Scientist: A tryptophan stands out at this site on the antibiotic biosynthesis monooxygenase from Bacteroidota, among basic side chains and a loop rich in alanine and proline.

The target sequence is: MLIRIVRMTFVAEQVPAFLELFRQSEHRIRQQPGCRHLELWQDADNPATYCTHSHWDDAAALDAYRKSALFGEVWPATKRLFAAPPVAFSVTQVL

The starting minibinder is: NKKKKRKKAEKLIDKMIDFLFDYEMGQMKKSDEEIDKELDKLVDESEAFIQELRKEGDNDVSPENFKRLEVFAAALNEIREERRQ

This is the structural model for those sequences.
Amino acid sequence: MLIRIVRMTFVAEQVPAFLELFRQSEHRIRQQPGCRHLELWQDADNPATYCTHSHWDDAAALDAYRKSALFGEVWPATKRLFAAPPVAFSVTQVL
Amino acid sequence: NKKKKRKKAEKLIDKMIDFLFDYEMGQMKKSDEEIDKELDKLVDESEAFIQELRKEGDNDVSPENFKRLEVFAAALNEIREERRQ
């Protein structure tokens, strides 16, 4: 199980556009081979900052998603909305 | 003129986001030397353009895109400085 966190900060006026993009895309992302979980979190203090929290069977499954046509469609549309650089990392559960 | 500078700003922002995206998301077909060379070029180009815009003191680019130029250039420079250690 690989856990992927992506933290994004948007231009405030573009938050509705991001939320709509995510709503349109989330079911297709959940259907990707090896995707086991997908959530969207909002930063408690900064309403323009969001995190996706996803679970993947392994690094190969995540890598296949990142190379997919779906990712190539969704990510460019998302990054146009950024006010700050994204932060992304992958972890495994220890305890 | 304004139209030319606006297009340059948008193109440069797109390049900076693409680098940041590929760097963060594992665009790993490049050597460290190639990454550092591309990063140096991008930081230098963005900083030069930002200084050009400040010197002119008008609305050749939107305030939003000027802020994005500054934020993304700073982020690239932080990566460059960290890699030089």
């Amino acid at each position: 199980m690989l856990i992927r966190i992506v933290r994004m900060t948007f231009v405030a006026e573009q938050v509705p556009a991001f939320l709509e993009l995510f709503r349109q895309s989330e079911h297709r992302i959940r259907q990707q081979p090896g995707c086991r979980h997908l959530e969207l979190w909002q930063d408690a203090d900064n309403p323009a900052t969001y995190c996706t929290h996803s679970h993947w069977d392994d690094a190969a499954a995540l890598d296949a998603y990142r190379k997919s046509a779906l990712f190539g469609e969704v990510w460019p549309a998302t990054k146009r909305l950024f006010a700050a650089p994204p932060v992304a990392f992958s972890v495994t559960q220890v305890l | 003129n304004k139209k030319k500078k606006r297009k340059k700003a948008e193109k440069l922002i797109d390049k900076m986001i693409d680098f940041l995206f590929d760097y963060e998301m594992g665009q790993m077909k490049k050597s460290d030397e190639e990454i550092d060379k591309e990063l140096d070029k991008l930081v230098d180009e963005s900083e030069a353009f930002i200084q050009e815009l400040r010197k002119e003191g008008d609305n050749d680019v939107s305030p939003e895109n000027f802020k994005r130029l500054e934020v993304f250039a700073a982020a690239l420079n932080e990566i460059r400085e960290e890699r030089r250690q």

How do the two meet?

Colleague: Every structure and binding outcome here is a computed prediction, not a measurement. The binder's first helix lies against the target's W75 and K79, while its third helix meets the target loop from F82 to P85. Each swap changes the binder and is judged against the reference, the best design so far.

Scientist: What does E64A do, in the third helix?

Colleague: Predicted affinity is about the same, so the start remains the reference. The glutamate rests against the target's V11, whereas the short alanine has no lasting contact. That interaction seems dispensable in this design.

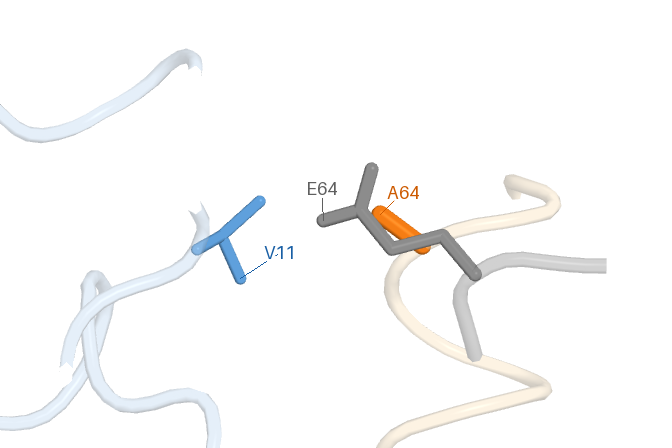
E64A near the target's V11, with the old side chain gray, the new one orange and target residues blue. Each close-up shows one of several predicted models, with close polar atoms joined by dashes; the text counts only contacts that most of the models share.

Scientist: And F72I, in the same helix?

Colleague: That design is expected to be a weaker binder. The phenylalanine covers the target's F82, A83, A84 and P85, and a broad ring probably suits this nonpolar stretch better than a smaller, branched side chain. With isoleucine the binder cannot be placed reliably, so its contacts are unknown.

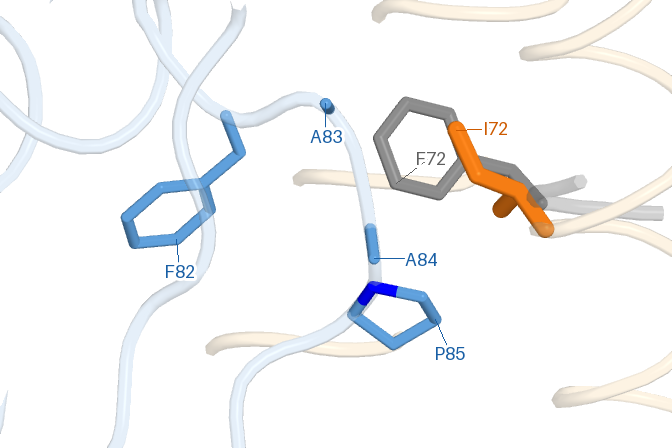
F72I beside the target's F82, A83, A84 and P85.

Scientist: What about F21Y, in the first helix?

Colleague: Predicted affinity hardly moves. The phenylalanine leans on the target's W75. Tyrosine keeps that contact, hydrogen bonds to the target's R4 and touches its V6, R66, P86 and A88, while the binder's E64 leaves the target's V11. The wider reach brings no clear benefit, and the contacts don't say why.

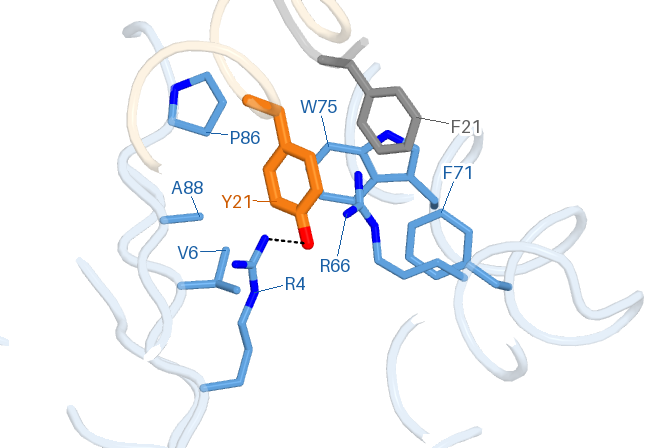
F21Y among target residues including R4, R66, W75 and P86.

Scientist: How does F21S compare?

Colleague: Predicted affinity rises sharply, and this becomes the reference. Serine still touches the target's W75 and also meets its K79 and P86. The binder shifts, bringing its M25 against the target's V6 and W75 and its Q27 against the target's F71, while its I17 leaves the target's K79. My inference is that either aromatic ring holds the helix off, and a small residue lets it settle.

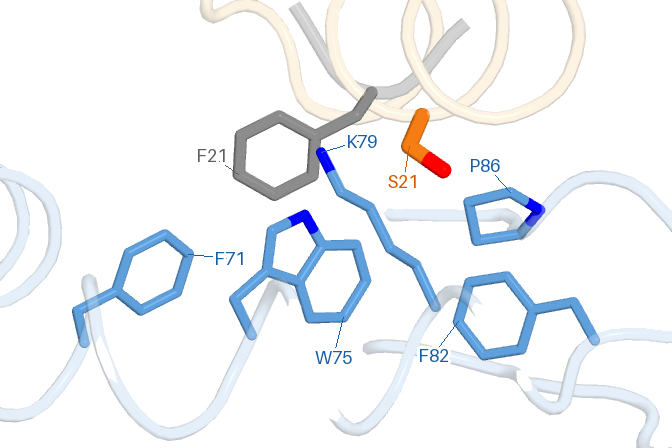
F21S with the target's F71, W75, K79, F82 and P86.

Scientist: With that serine in place, what comes of E24D in the first helix?

Colleague: Predicted affinity falls, so glutamate stays. It sits against the target's P86, while aspartate only grazes P85, P86 and A88. The binder's I17 regains the target's K79, but its M25 and Q27 lose the target's V6 and F71, respectively. Since the charge is unchanged, length probably matters.

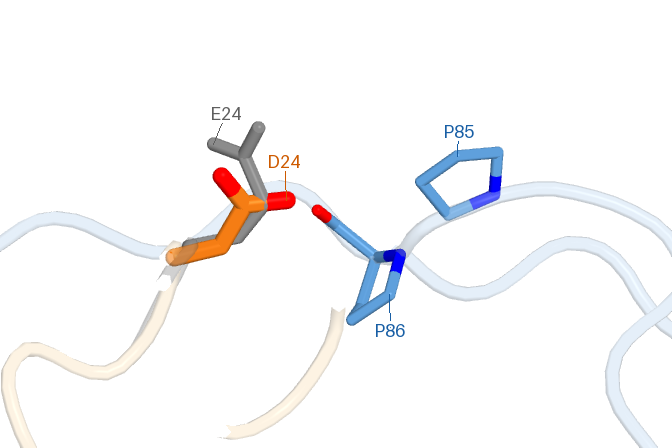
E24D next to the target's P85 and P86.

Scientist: Back in the third helix, what about E64H?

Colleague: We expect a much weaker binder. Both side chains touch the target's V11, and histidine removes a negative charge near the target's E13, which should ease repulsion. The contacts don't explain this loss.

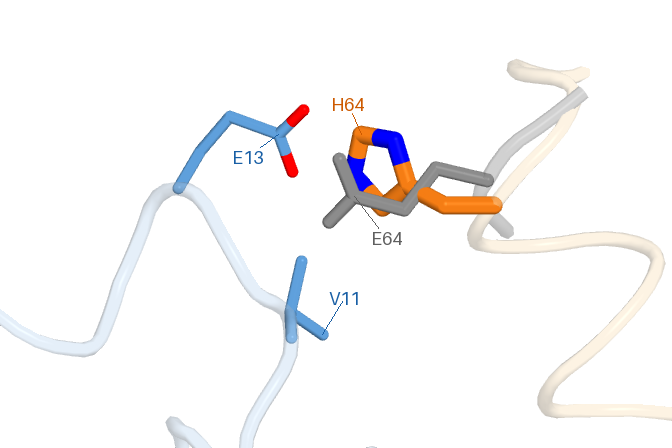
E64H with the target's V11 and E13.

Scientist: Does E10K, early in the first helix, change anything?

Colleague: Predicted affinity stays level, and the reference stands. Neither residue makes a consistent contact with the target, which is probably why reversing the charge is tolerated.

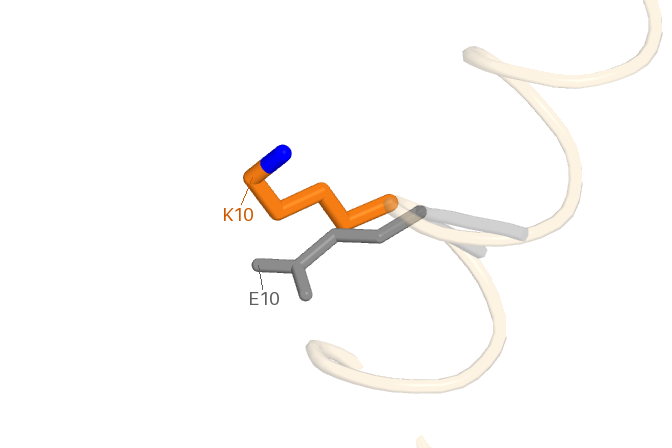
E10K, with no target residue close enough to be drawn.

Scientist: What happens with M25R, at that helix's other end?

Colleague: Predicted affinity falls steeply. The methionine's backbone hydrogen bonds to the target's R4 and R66, and the residue nestles against the target's V6, W75 and A88. The arginine design has no dependable pose. Plausibly, a positive charge is unwelcome in a nonpolar spot already bordered by arginines.

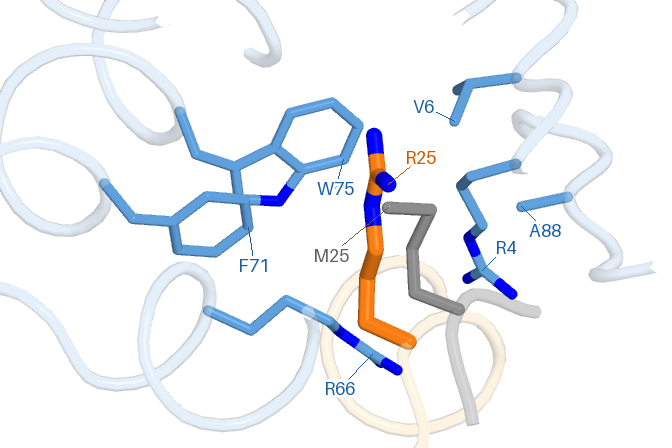
M25R amid the target's R4, V6, R66, F71, W75 and A88.

Scientist: And D18Q, partway along the first helix?

Colleague: A weaker binder is expected. The aspartate forms a salt bridge with the target's K79. Neutral glutamine touches that lysine and hydrogen bonds to it, probably a poorer substitute. Although the binder's S21 gains the target's F82, its E64 leaves the target's V11 and E13, and its R68 loses a hydrogen bond to the target's R80 backbone.

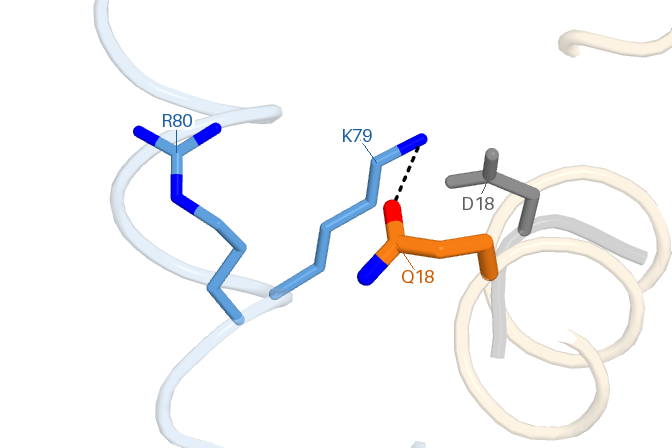
D18Q near the target's K79 and R80.

Scientist: How does E64P fare?

Colleague: Here predicted affinity falls. Proline gives up the contact with the target's V11, and the binder's Q27 loses the target's F71. Alanine loses V11 without cost, although in the starting design, so proline may do additional harm by distorting the third helix.

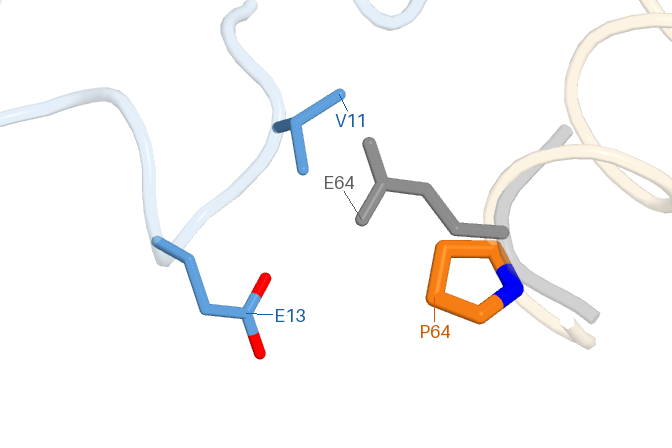
E64P alongside the target's V11 and E13.

Scientist: What about Q27E, in the loop after the first helix?

Colleague: Predicted affinity is essentially unchanged, so the swap isn't kept. Like glutamine, glutamate lies against the target's R66 and F71, and it adds a salt bridge to R66. The cost of stripping water from the charge may cancel that gain.

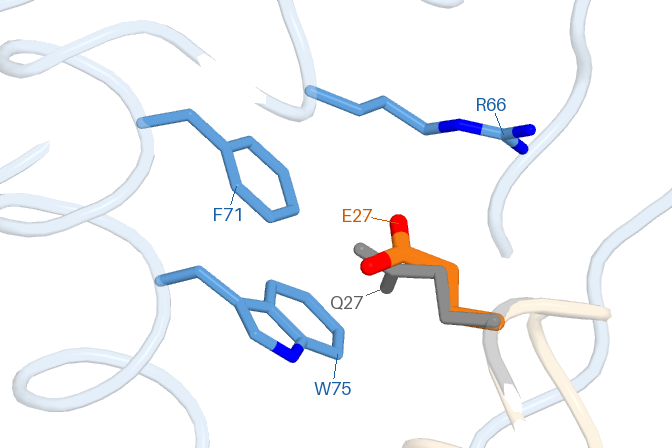
Q27E with the target's R66, F71 and W75.

Scientist: And D22E, within the first helix?

Colleague: It is expected to bind about as well as the reference, which stays. Aspartate only brushes the target's K79, and glutamate finds no regular partner. The binder's M25 loses its backbone hydrogen bond to the target's R66, and its Q27 leaves the target's F71, at no evident cost.

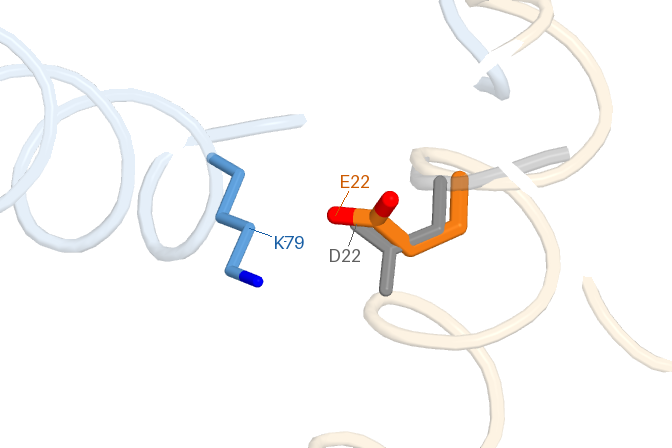
D22E near the target's K79.

Scientist: What does the same exchange do as D18E?

Colleague: Predicted affinity falls, even though the salt bridge to the target's K79 survives. The binder's neighbouring I17 trades the target's F82 for K79. Glutamate and glutamine are both longer than aspartate and both do worse, suggesting that this position depends on geometry and that charge alone is not enough.

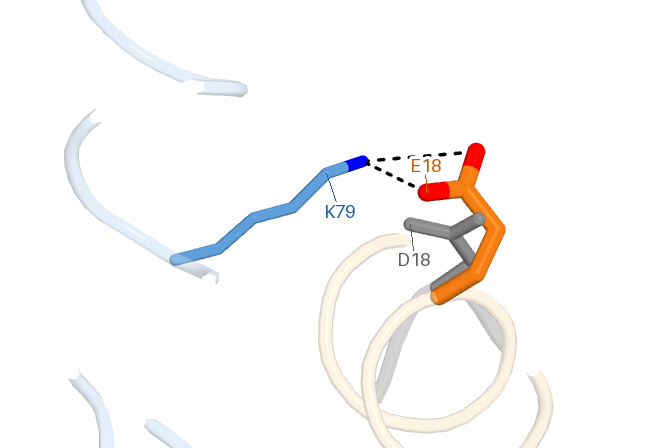
D18E beside the target's K79.

Scientist: How about I17F, next door?

Colleague: That is expected to be a far weaker binder. Isoleucine touches the target's F82, and phenylalanine extends to A84 and P85 too. The binder's D22 gains a hydrogen bond to the target's W75, and its E24 reaches the target's V87 and A88 backbone. However, its M25 loses the hydrogen bond to the target's R66, and its E64 leaves the target's V11 and E13. The bulky ring may unseat the helix, though these mixed changes don't clearly explain so large a drop.

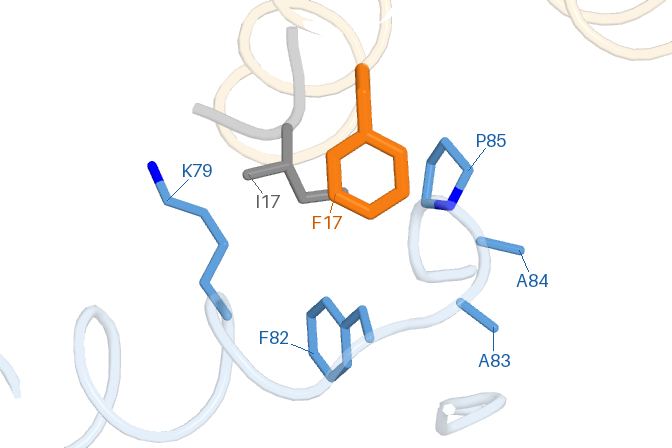
I17F with the target's K79, F82, A83, A84 and P85.

Scientist: Returning to the binder's loop, what does Q27L do?

Colleague: Predicted affinity rises, making this the new reference. Leucine meets the same target residues as glutamine, R66 and F71. A nonpolar side chain probably suits that ring and the arginine's hydrocarbon stem better than glutamine or glutamate does. The binder's D22 also hydrogen bonds to the target's W75, while its E24 touches the target's V87 and hydrogen bonds to the A88 backbone. Those gains appear with I17F too, so they don't guarantee improvement.

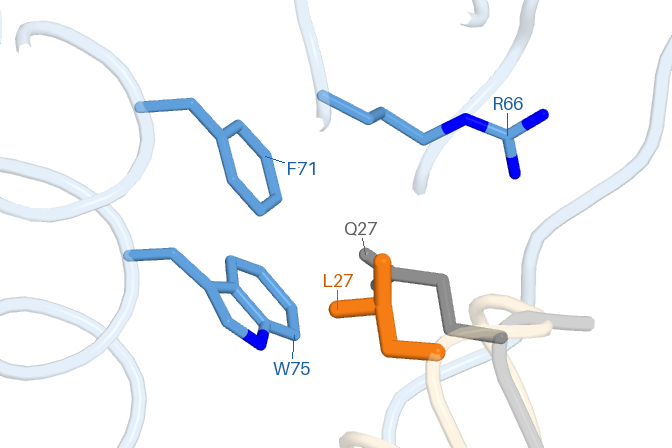
Q27L beside the target's R66, F71 and W75.

Scientist: And R68Q, in the third helix?

Colleague: Predicted affinity falls a long way, so arginine stays. It rests on the target's V11 and hydrogen bonds to the target backbone at R80 and F82, whereas glutamine keeps only the F82 bond. The binder's E24 also loses the target's V87 and A88. New contacts from the binder's S21, M25 and L27 to the target's F82, A88 and W75, respectively, don't compensate. Arginine's length and multiple hydrogen bond donors probably let it span backbone carbonyls that glutamine cannot.

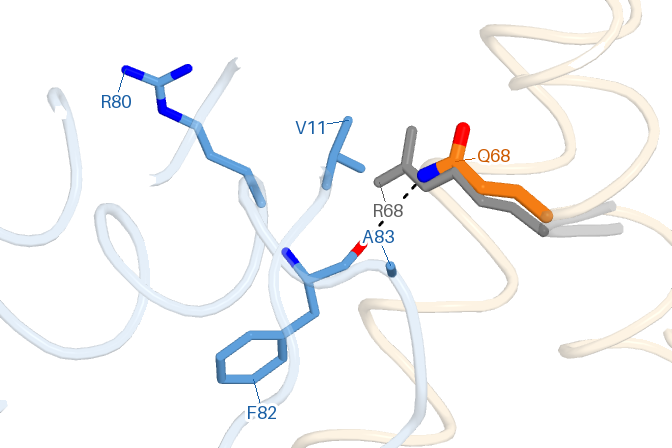
R68Q with the target's V11, R80, F82 and A83.

Scientist: Which design comes out best overall?

Colleague: The one carrying F21S and Q27L. It is expected to be a much stronger binder than the start, and its interface is predicted with confidence.

Its sequence is: NKKKKRKKAEKLIDKMIDFLSDYEMGLMKKSDEEIDKELDKLVDESEAFIQELRKEGDNDVSPENFKRLEVFAAALNEIREERRQ

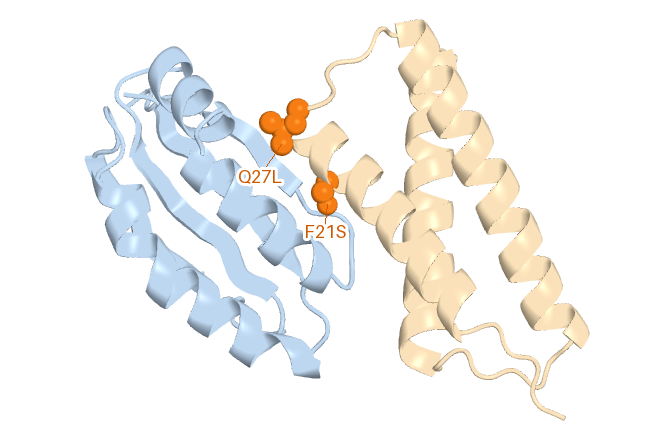
The whole final complex, with the target pale blue, the binder pale orange and the side chains from F21S and Q27L as orange spheres.

Scientist: So what does this target want from a binder?

Colleague: Around the target's W75 and F71, the predictions favor a small residue at binder position 21, with nonpolar methionine at 25 and leucine at 27. They also favor binder acids of particular lengths: the short D18, which pairs with the target's K79 and R80 in the final design, and the longer E24, which reaches along the target from P86 to A88. Against the target loop from F82 to P85, they favor the binder's aromatic F72 and moderately sized I17, with its R68 bonding to the target backbone. The binder's L20 and V71 touch that loop too, but are untested.

The predictions argue against rings at binder positions 17 and 21, arginine at 25, histidine or proline at 64, and the smaller replacements tried at 24, 68 and 72. Positions 10 and 22 tolerate the swaps tried there. Overall, they favor side chains whose size lets the whole binder sit well over those that merely add contacts.